**Successive Replacements in an Antibody Fv Directed at a PqqD Family Protein**

The target was a PqqD family protein from Streptomyces, and the binder was an antibody Fv made of a heavy-chain variable domain (VH) and a light-chain variable domain (VL). Residues are numbered sequentially along each chain shown, not by an antibody numbering scheme.

Target sequence: MPLADTRRLRLVGSLHLQPGPEGTAQVVDDRTFTAAHVNTSARILLEALREPRTQEDLQAIFAKAADCSQKETVGPVARLVEELVEYGWVEEVDGEA

Starting Fv sequence: VH: QVQLLESGAELARPGASVKLSCKASGYTFTDAYFQWVRQRPGQGLEWIGAIDADSGSTRYSQKFKGKATLTADTSSSTASMQLSSLASEDSAVYYCARNDILKQYWGQGTSVTVSS VL: DIQMTQSPSSLSASLGGKVTITCKANQDIYKGIAWYQHKPGKGPRLLIYYLSRLLSGISSRFSGSGSGRDYSFSISNLEPEDAATYYCLQTYTKSQTFGGGTKLEIK

Co-folded model of the target and the binder:
Amino acid sequence: MPLADTRRLRLVGSLHLQPGPEGTAQVVDDRTFTAAHVNTSARILLEALREPRTQEDLQAIFAKAADCSQKETVGPVARLVEELVEYGWVEEVDGEA
Amino acid sequence: QVQLLESGAELARPGASVKLSCKASGYTFTDAYFQWVRQRPGQGLEWIGAIDADSGSTRYSQKFKGKATLTADTSSSTASMQLSSLASEDSAVYYCARNDILKQYWGQGTSVTVSS
Amino acid sequence: DIQMTQSPSSLSASLGGKVTITCKANQDIYKGIAWYQHKPGKGPRLLIYYLSRLLSGISSRFSGSGSGRDYSFSISNLEPEDAATYYCLQTYTKSQTFGGGTKLEIK
């Protein structure tokens, strides 16, 4: 993951999330003109990232959604964030006031 | 008006490399997403790859991994594709495209001819 | 890479008519499909992405549909400028794949 833990993350502005079956989602990108199907874990984080969030915020959100401890989400959230940044779907937001 | 200006025609020997360029004009380059496609004589379109100029992130067709290398230079508003180890099957017209939100612009195509 | 089998390879149709072109993927692509028009001497032109979304400025005479592995593209009320080669492009995976193309002639 290339982003610092204190940095806020957000969906790239060209993305649209659409519900998929069984808690999944489709990600449509109006800039790249691509679309992909994502699992429930990715959907949860992508939905949360409609607003700027730190990794710690995401850990708390994911823990609540998965009904597990926040400590258990540290690794999985970090890996998923790294993948979403690599796909170009999530970006670091510069410090906002 | 946005224009994509592709580099001029290339004649190359087998085994050589060429670098094709695609320059955008008219506004900022930093949000641009570029892709490359080719068409060999008598064949359909082949997708080569894409680059996000903001992040530098790339995607490649499996066929073109090791053949094509995509770069983008935001200071010059230029996307480039280097083709290496050229062979006769690489003779084609190569097109670049720039994507903006809900818009896509294409270059005119650059002919590459690899002598046999 | 995902294989896209596009059919027919060519077809001829009359002005004002309707044509339908199909693409079959070798795996599910979950509506991750785009349709392109390509005319000689010009760059390709994106018409439709994500199954059925028309790009800005593209006529609603063009439409896309399908699901799973099976997808269709139609042009209604054919006009002379619709003569072109049309391609599907699967955009579901990082390594995108064109179909073989369909050459449309207008009689």

The structures and the outcomes were both computed, not measured: each candidate was judged from a predicted model of the complex and from how favorable its interface appeared. Whether any of these sequences binds in reality is unknown.

In the starting model, the Fv covered a patch of target strands and loops, with the edge of a helix beside it. Target Asp30, Arg31 and Thr32 formed a charged and polar loop, Phe33 to His37 followed as a strand, and Val85 to Tyr87 belonged to the helix. VH addressed mainly the loop. Its Asp52 formed a salt bridge with target Arg31, the backbones of its Asp31 and Leu102 hydrogen-bonded to target Arg31 and Asp30 respectively, and its Tyr33 packed against target Arg31 and Thr32. VL lay over the strands. Its Tyr50 packed against target Gln18, Gln26, Val28 and Ala35, its Leu46 and Leu55 met target Phe33, and its Arg53 formed a salt bridge with target Asp30. Each candidate below was compared with the parent sequence, meaning the best design found up to that point.

1. The first candidate combined VH p.Gln104Ile with VL p.Tyr92Asn. Against the target, the p.Gln104Ile/p.Tyr92Asn variant was predicted to perform worse than the parent sequence, which was retained. In the parent, VH Gln104 made only slight contact with target Phe33, whereas VL Tyr92, in CDR-L3, packed against target Ala36 and His37. The variant could not be placed reliably on the target, so its new contacts could not be read. Loss of the tyrosine's packing may have contributed, but the pair did not show which replacement was responsible.

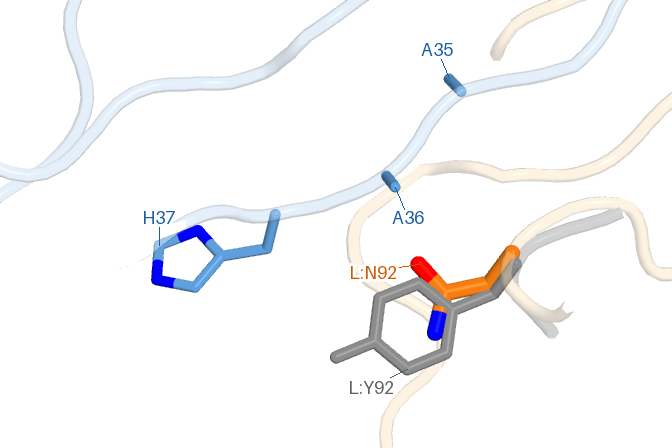
VL p.Tyr92Asn beside target Ala35, Ala36 and His37, laid onto the earlier design's pose, with the old side chain in gray, the new one in orange and the target residues in blue. Each close-up shows one of several predicted models, with close polar atoms joined by dashes; the discussion ignores those that don't recur across predictions.

2. The second candidate carried VL p.Tyr50Asn alone, in CDR-L2. Following p.Tyr50Asn, the binder–target complex was predicted to show impaired binding, and the parent sequence stood. VL Tyr50 had spread over target Gln18, Gln26, Val28 and Ala35, a surface part polar and part greasy. Asparagine is smaller and has no aromatic ring, so it probably could not cover the same area. The model gave no dependable position for the variant.

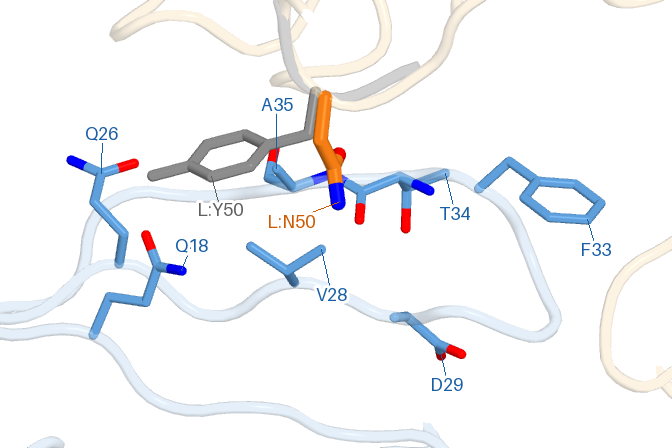
VL p.Tyr50Asn laid onto the earlier design's pose, near target Gln18, Gln26, Val28, Asp29, Phe33, Thr34 and Ala35.

3. The third candidate joined VH p.Asp31Glu, in CDR-H1, to VL p.Tyr50Met. The model suggested that p.Asp31Glu/p.Tyr50Met hinders recognition of the target, and the parent sequence was kept. VH Asp31 had hydrogen-bonded to target Arg31 through its backbone, a contact that does not depend directly on the side chain. VL Tyr50 had supplied the broad packing described above. Methionine is long and hydrophobic but lacks the aromatic ring, which may have mattered here. The variant's pose was too uncertain to separate the two effects.

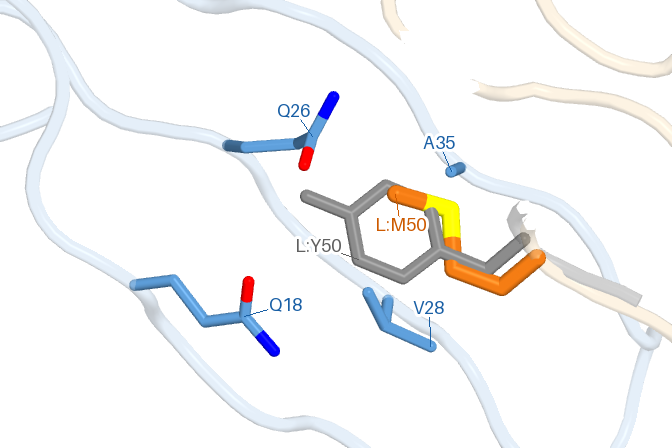
VL p.Tyr50Met near target Gln18, Gln26, Val28 and Ala35.

4. The fourth candidate carried VL p.Arg53Thr, also in CDR-L2. Against the target, the p.Arg53Thr variant was predicted to perform on par with the parent sequence, so it was not carried forward. VL Arg53 had formed a salt bridge with target Asp30, while the uncharged threonine kept no steady contact with the target. The likely inference is that this salt bridge added little to the predicted result, even though opposite charges were well matched there.

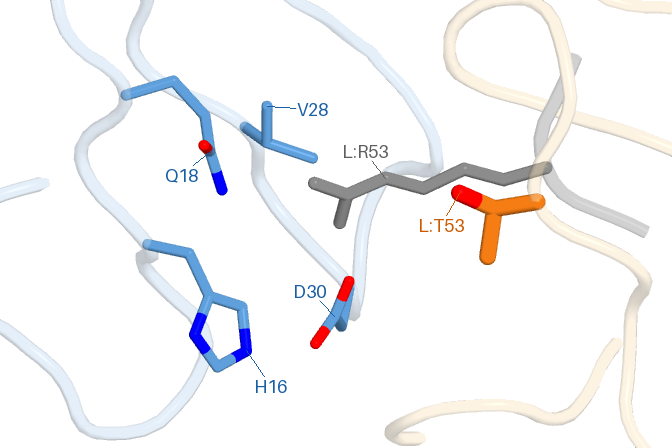
VL p.Arg53Thr near target His16, Gln18, Val28 and Asp30.

5. The fifth candidate paired VL p.Tyr50His with VL p.Gln96Tyr, the latter in CDR-L3. Following p.Tyr50His/p.Gln96Tyr, the binder–target complex was predicted to show impaired binding, and the parent sequence remained in place. VL Tyr50 had packed over target Gln18, Gln26, Val28 and Ala35, and VL Gln96 had only grazed target Thr34. Histidine keeps a ring, but a smaller and more polar one, and it may have covered the patch less well. The added bulk at position 96 could equally have contributed, and no trustworthy pose was available to decide the matter.

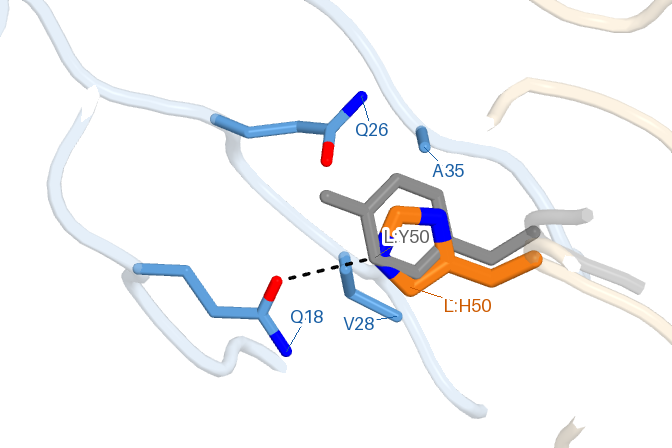
VL p.Tyr50His near target Gln18, Gln26, Val28 and Ala35.

6. The sixth candidate carried VL p.Leu55Ile, at the far end of CDR-L2. The model suggested that p.Leu55Ile does not affect recognition of the target, and the parent sequence was left unchanged. Both side chains packed against target Phe33. Leucine and isoleucine are equal in size and similarly hydrophobic, which plausibly explains why the exchange was neutral.

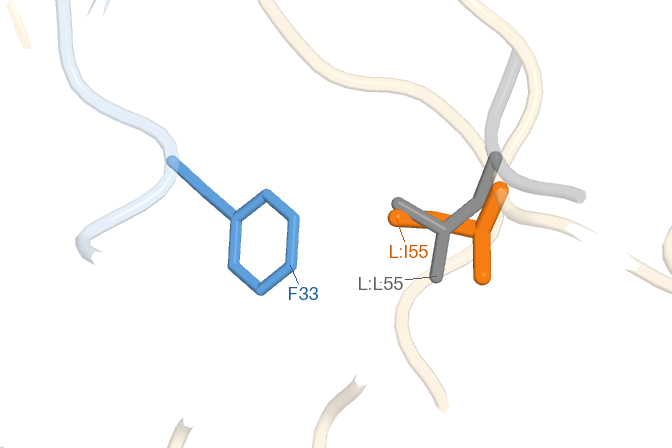
VL p.Leu55Ile beside target Phe33.

7. The seventh candidate returned to VL position 53 with p.Arg53Gly. Against the target, the p.Arg53Gly variant was predicted to perform worse than the parent sequence, which was again retained. As with threonine, the salt bridge to target Asp30 was no longer available, yet threonine had been tolerated. Loss of charge alone therefore does not account for the result. Glycine has no side chain and gives the backbone more freedom, which may have unsettled this loop, but the variant's uncertain pose left that unproven.

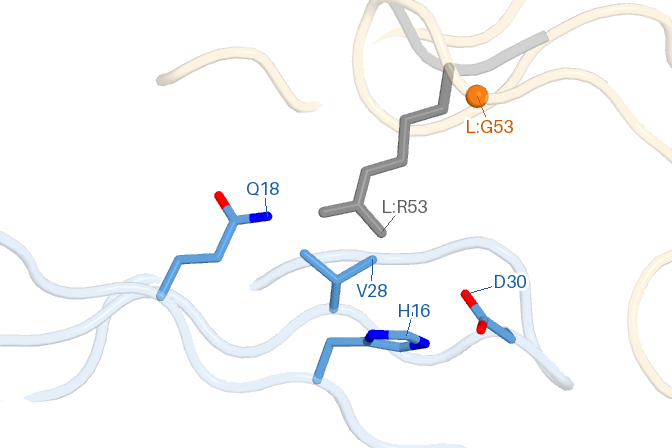
VL p.Arg53Gly near target His16, Gln18, Val28 and Asp30.

8. The eighth candidate combined VH p.Ser57Arg, in CDR-H2, with VL p.Thr91Ile, in CDR-L3. Following p.Ser57Arg/p.Thr91Ile, the binder–target complex was predicted to show improved binding, and the double variant became the new parent sequence. VH Ser57 had hydrogen-bonded to the backbone of target Glu86. Arg57 bonded to the backbones of target Val85 and Glu86 and also packed against Glu86. VL Thr91 had packed against target Thr34, while Ile91 reached both Thr34 and Ala35 and gained a backbone-to-backbone hydrogen bond with Ala35. The longer, positively charged arginine suits a site beside a glutamate, but the gain belongs to the pair.

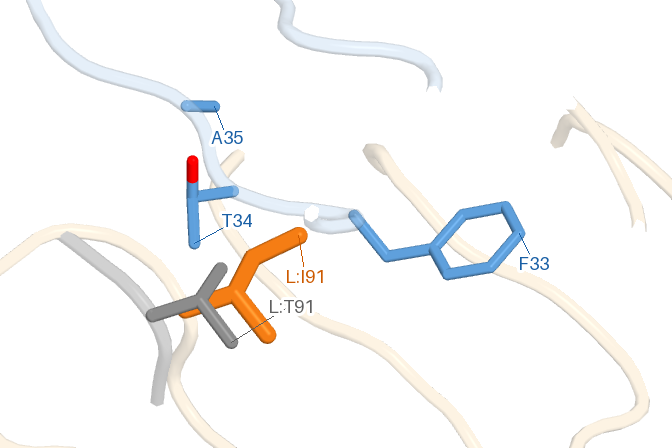
VL p.Thr91Ile near target Phe33, Thr34 and Ala35.

9. The ninth candidate placed two neighboring replacements in CDR-H3, VH p.Asp100Glu and VH p.Ile101Tyr. The model suggested that p.Asp100Glu/p.Ile101Tyr enhances recognition of the target, and both were carried forward in a new parent sequence. Position 100 changed little, with aspartate and glutamate alike making only light contact with target Asp30, Arg31 and Phe33. At position 101, isoleucine had made only slight contact with target Asp30 and Arg31, whereas tyrosine packed against Ser14 and Asp30. The larger aromatic side chain probably filled more of this edge, although the two replacements were not tested apart.

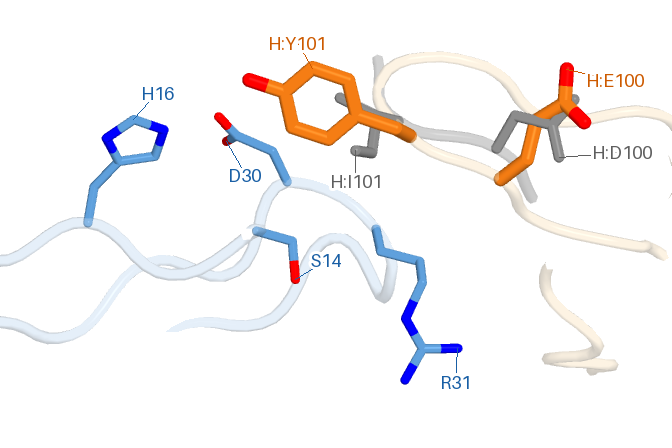
VH p.Asp100Glu and p.Ile101Tyr near target Ser14, His16, Asp30 and Arg31.

10. The tenth candidate combined VH p.Tyr33Arg, in CDR-H1, with VH p.Leu102Tyr, in CDR-H3. Against the target, the p.Tyr33Arg/p.Leu102Tyr variant was predicted to perform far worse than the parent sequence, which was kept. VH Tyr33 had packed against target Thr32, and VH Leu102 had packed against target Asp30 while sharing a backbone-to-backbone hydrogen bond with it. Arginine at position 33 would have brought positive charge close to target Arg31, a plausible source of repulsion. The variant had no reliable pose, and the two effects could not be divided.

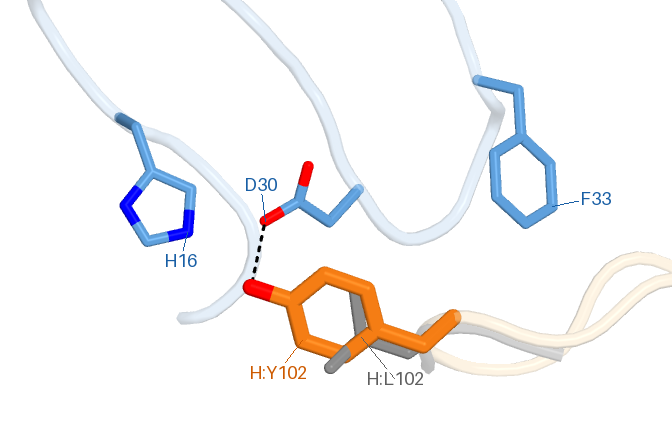
VH p.Leu102Tyr near target His16, Asp30 and Phe33.

11. The eleventh candidate carried VH p.Tyr33Met alone. Following p.Tyr33Met, the binder–target complex was predicted to show impaired binding, so the parent sequence stood. Methionine still packed against target Thr32, as tyrosine had. Elsewhere, however, VH Arg59 lost its hydrogen bond to the backbone of target Tyr87, and VH Asn99 lost its own to the backbone of target Arg31. Loss of the aromatic ring may have loosened the fit around the loop, with effects beyond position 33 itself.

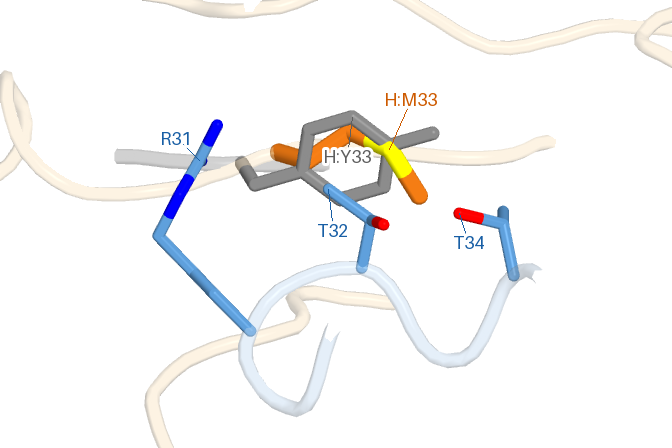
VH p.Tyr33Met near target Arg31, Thr32 and Thr34.

12. The twelfth candidate restored two original residues, through VH p.Arg57Ser and VH p.Tyr101Ile. The model suggested that p.Arg57Ser/p.Tyr101Ile hinders recognition of the target, and the parent sequence was retained. Ser57 made only slight contact with target Glu86, where Arg57 had both packed and hydrogen-bonded. Ile101 still packed against target Ser14 but met Arg31 in place of Asp30, and VH Arg59 lost its hydrogen bond to the backbone of target Tyr87. The shorter side chains probably gave less contact. The result supported keeping Arg57 and Tyr101 as a pair, without ranking them.

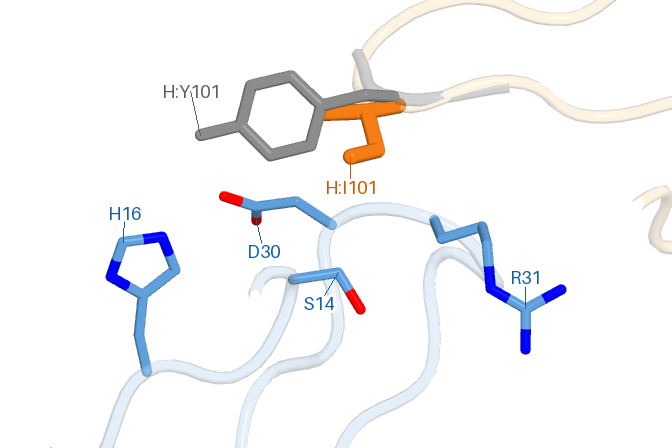
VH p.Tyr101Ile near target Ser14, His16, Asp30 and Arg31.

13. The thirteenth candidate revisited VL p.Tyr92Asn, this time alone and in the current parent. Against the target, the p.Tyr92Asn variant was predicted to perform far better than the parent sequence, and it became the new parent. Tyr92 had packed against target Ala36 and His37, whereas Asn92 made only light contact with Thr34, Ala35 and Ala36. The gains lay elsewhere: VH Arg59 formed a salt bridge with target Glu86 and a hydrogen bond to its backbone, and VL Tyr50 packed against target Gln26. The smaller asparagine may have let the Fv settle closer at those points. Its own contacts did not explain the large gain, nor was it clear why the first candidate, with a different partner and parent, had fared otherwise.

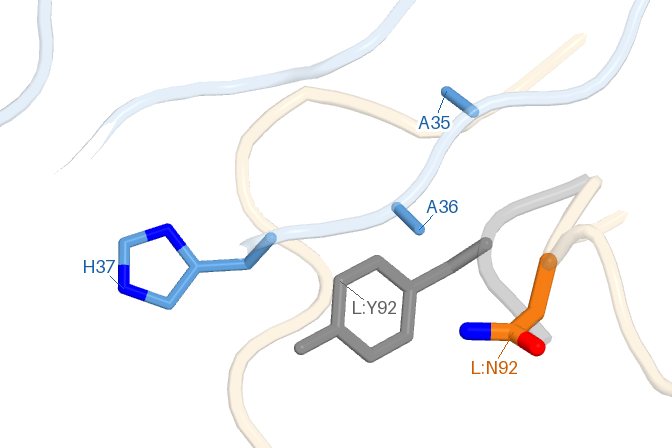
VL p.Tyr92Asn near target Ala35, Ala36 and His37.

14. The fourteenth candidate combined VH p.Asn99Met, in CDR-H3, with VL p.Thr93Ile, in CDR-L3. Following p.Asn99Met/p.Thr93Ile, the binder–target complex was predicted to show unchanged binding, and the parent sequence was kept. Met99 still packed against target Phe33 but lost the asparagine's hydrogen bonds to the backbones of Arg31 and Thr32. Ile93 kept the backbone-to-backbone bond with target Ala35 and its packing on Trp89, lost the side-chain hydrogen bond to Ala35 and the packing on Tyr87, and gained packing on Thr34. VL Lys94 also gained a hydrogen bond to target Tyr87. Added hydrophobic contact may have offset the lost polar ones.

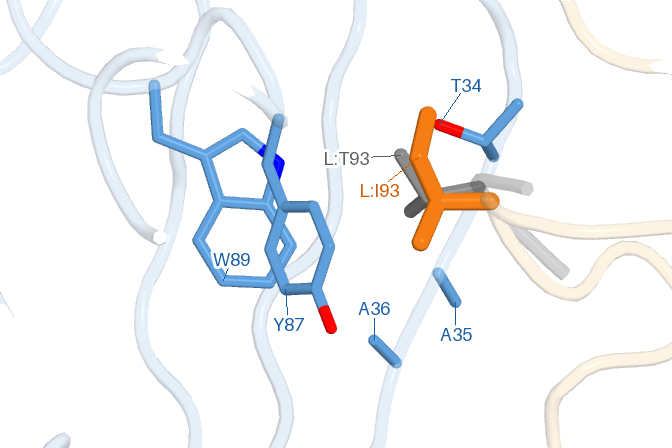
VL p.Thr93Ile near target Thr34, Ala35, Ala36, Tyr87 and Trp89.

15. The fifteenth candidate tested the same positions with VH p.Asn99Ser and VL p.Thr93Leu. The model suggested that p.Asn99Ser/p.Thr93Leu does not affect recognition of the target, and the parent sequence was unchanged. Ser99 kept the packing on target Phe33 without the hydrogen bonds to Arg31 and Thr32. Leu93 kept the backbone-to-backbone bond with Ala35 and the packing on Tyr87 and Trp89, losing only the side-chain hydrogen bond. The contacts that survived were probably enough to hold the predicted result level.

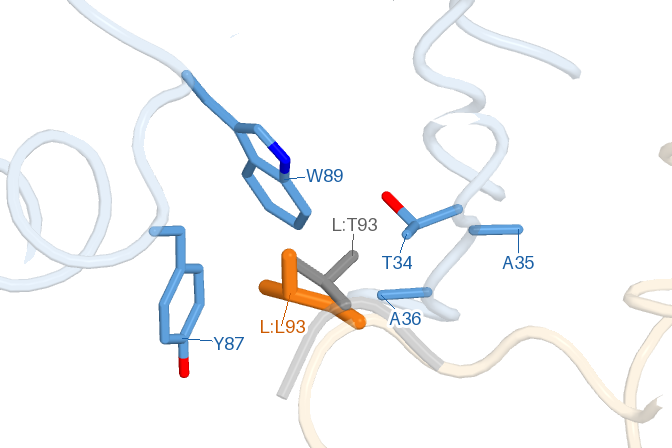
VL p.Thr93Leu near target Thr34, Ala35, Ala36, Tyr87 and Trp89.

16. The sixteenth candidate joined VH p.Ala32Gly, in CDR-H1, to VH p.Tyr101Glu, in CDR-H3. Against the target, the p.Ala32Gly/p.Tyr101Glu variant was predicted to perform on par with the parent sequence, which was retained. Position 32 made slight contact with target Arg31 before and after. Glu101 still packed against target Ser14 and Asp30, but it set a negative charge near the negative Asp30. VH Gln104 gained packing on target Phe33, while VL Tyr50 lost its packing on Gln26. Retained packing at position 101 may have balanced the unfavorable charge.

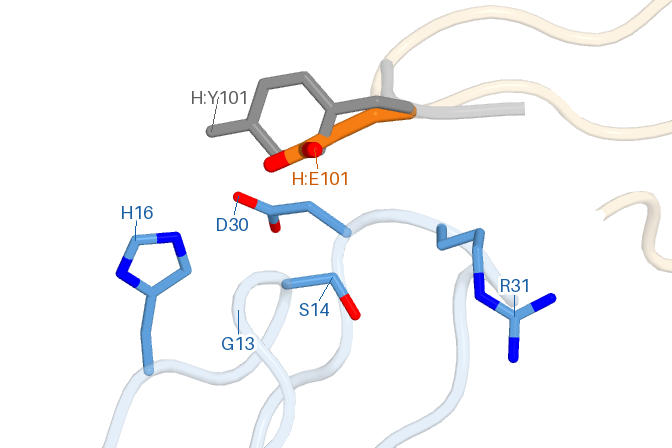
VH p.Tyr101Glu near target Gly13, Ser14, His16, Asp30 and Arg31.

17. The seventeenth candidate combined VL p.Tyr49Val, a framework position, with VL p.Thr93Pro. Following p.Tyr49Val/p.Thr93Pro, the binder–target complex was predicted to show unchanged binding, and the parent sequence was not replaced. Val49 kept its packing on target Phe33 but lost the tyrosine's hydrogen bond to Asp30. Pro93 lost both hydrogen bonds to Ala35, yet packed against Thr34, Ala35, Ala36, Tyr87 and Trp89. VL Tyr50 gained hydrogen bonds to Asp30 and to the backbone of Asp29 but lost its packing on Gln18. VH Gln104 took up packing on Phe33 as VH Asn99 gave it up, and VL Tyr30 lost its packing on Gln26. Gains and losses of this kind plausibly cancelled.

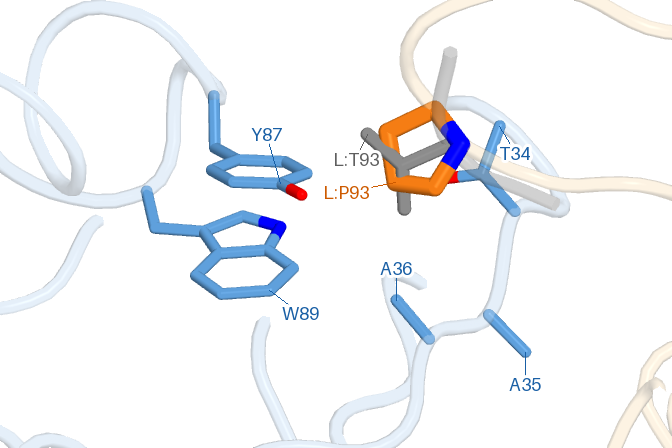
VL p.Thr93Pro near target Thr34, Ala35, Ala36, Tyr87 and Trp89.

The best design was therefore the parent sequence established by the thirteenth candidate. It differed from the start by VH p.Ser57Arg/p.Asp100Glu/p.Ile101Tyr and VL p.Thr91Ile/p.Tyr92Asn, and its predicted binding was far better than that of the starting Fv.

Final Fv sequence: VH: QVQLLESGAELARPGASVKLSCKASGYTFTDAYFQWVRQRPGQGLEWIGAIDADSGRTRYSQKFKGKATLTADTSSSTASMQLSSLASEDSAVYYCARNEYLKQYWGQGTSVTVSS VL: DIQMTQSPSSLSASLGGKVTITCKANQDIYKGIAWYQHKPGKGPRLLIYYLSRLLSGISSRFSGSGSGRDYSFSISNLEPEDAATYYCLQINTKSQTFGGGTKLEIK

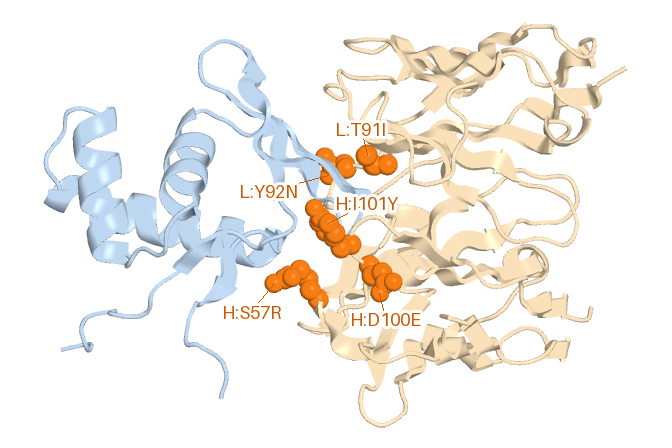
The whole final complex, with the target in pale blue, the binder in pale orange and the side chains that differ from the start as orange spheres.

Taken together, the predictions favored a binder that gripped the target's charged loop with VH and covered its strands with VL. At VL position 50 they favored tyrosine: asparagine alone was worse, and methionine and histidine were worse in company with other replacements. At VH position 33 they favored an aromatic residue over methionine, and the pair containing arginine fared far worse. VH Asp52 appeared well matched to target Arg31, though it was never varied.

Near target Glu86, the predictions favored positively charged side chains, with VH Arg57 and Arg59 both making contact there. Tyrosine at VH position 101 was supported alongside Arg57, but glutamate was tolerated when paired with a change at position 32, so an aromatic ring was not strictly required. At VL position 92, a small polar asparagine was strongly favored in the later parent, though not in the first pairing.

Other positions were more forgiving. VL position 55 accepted either leucine or isoleucine against target Phe33. VL position 53 accepted threonine but not glycine, so some side chain seemed preferable to none. VH position 99 and VL positions 49 and 93 tolerated the paired changes tried, provided that packing on the target was largely maintained. The predictions advised against shrinking VL Tyr50, removing the ring of VH Tyr33, or placing glycine at VL position 53. They also showed that a residue's own contacts can be a poor guide, since the largest gain came from a replacement that touched the target less.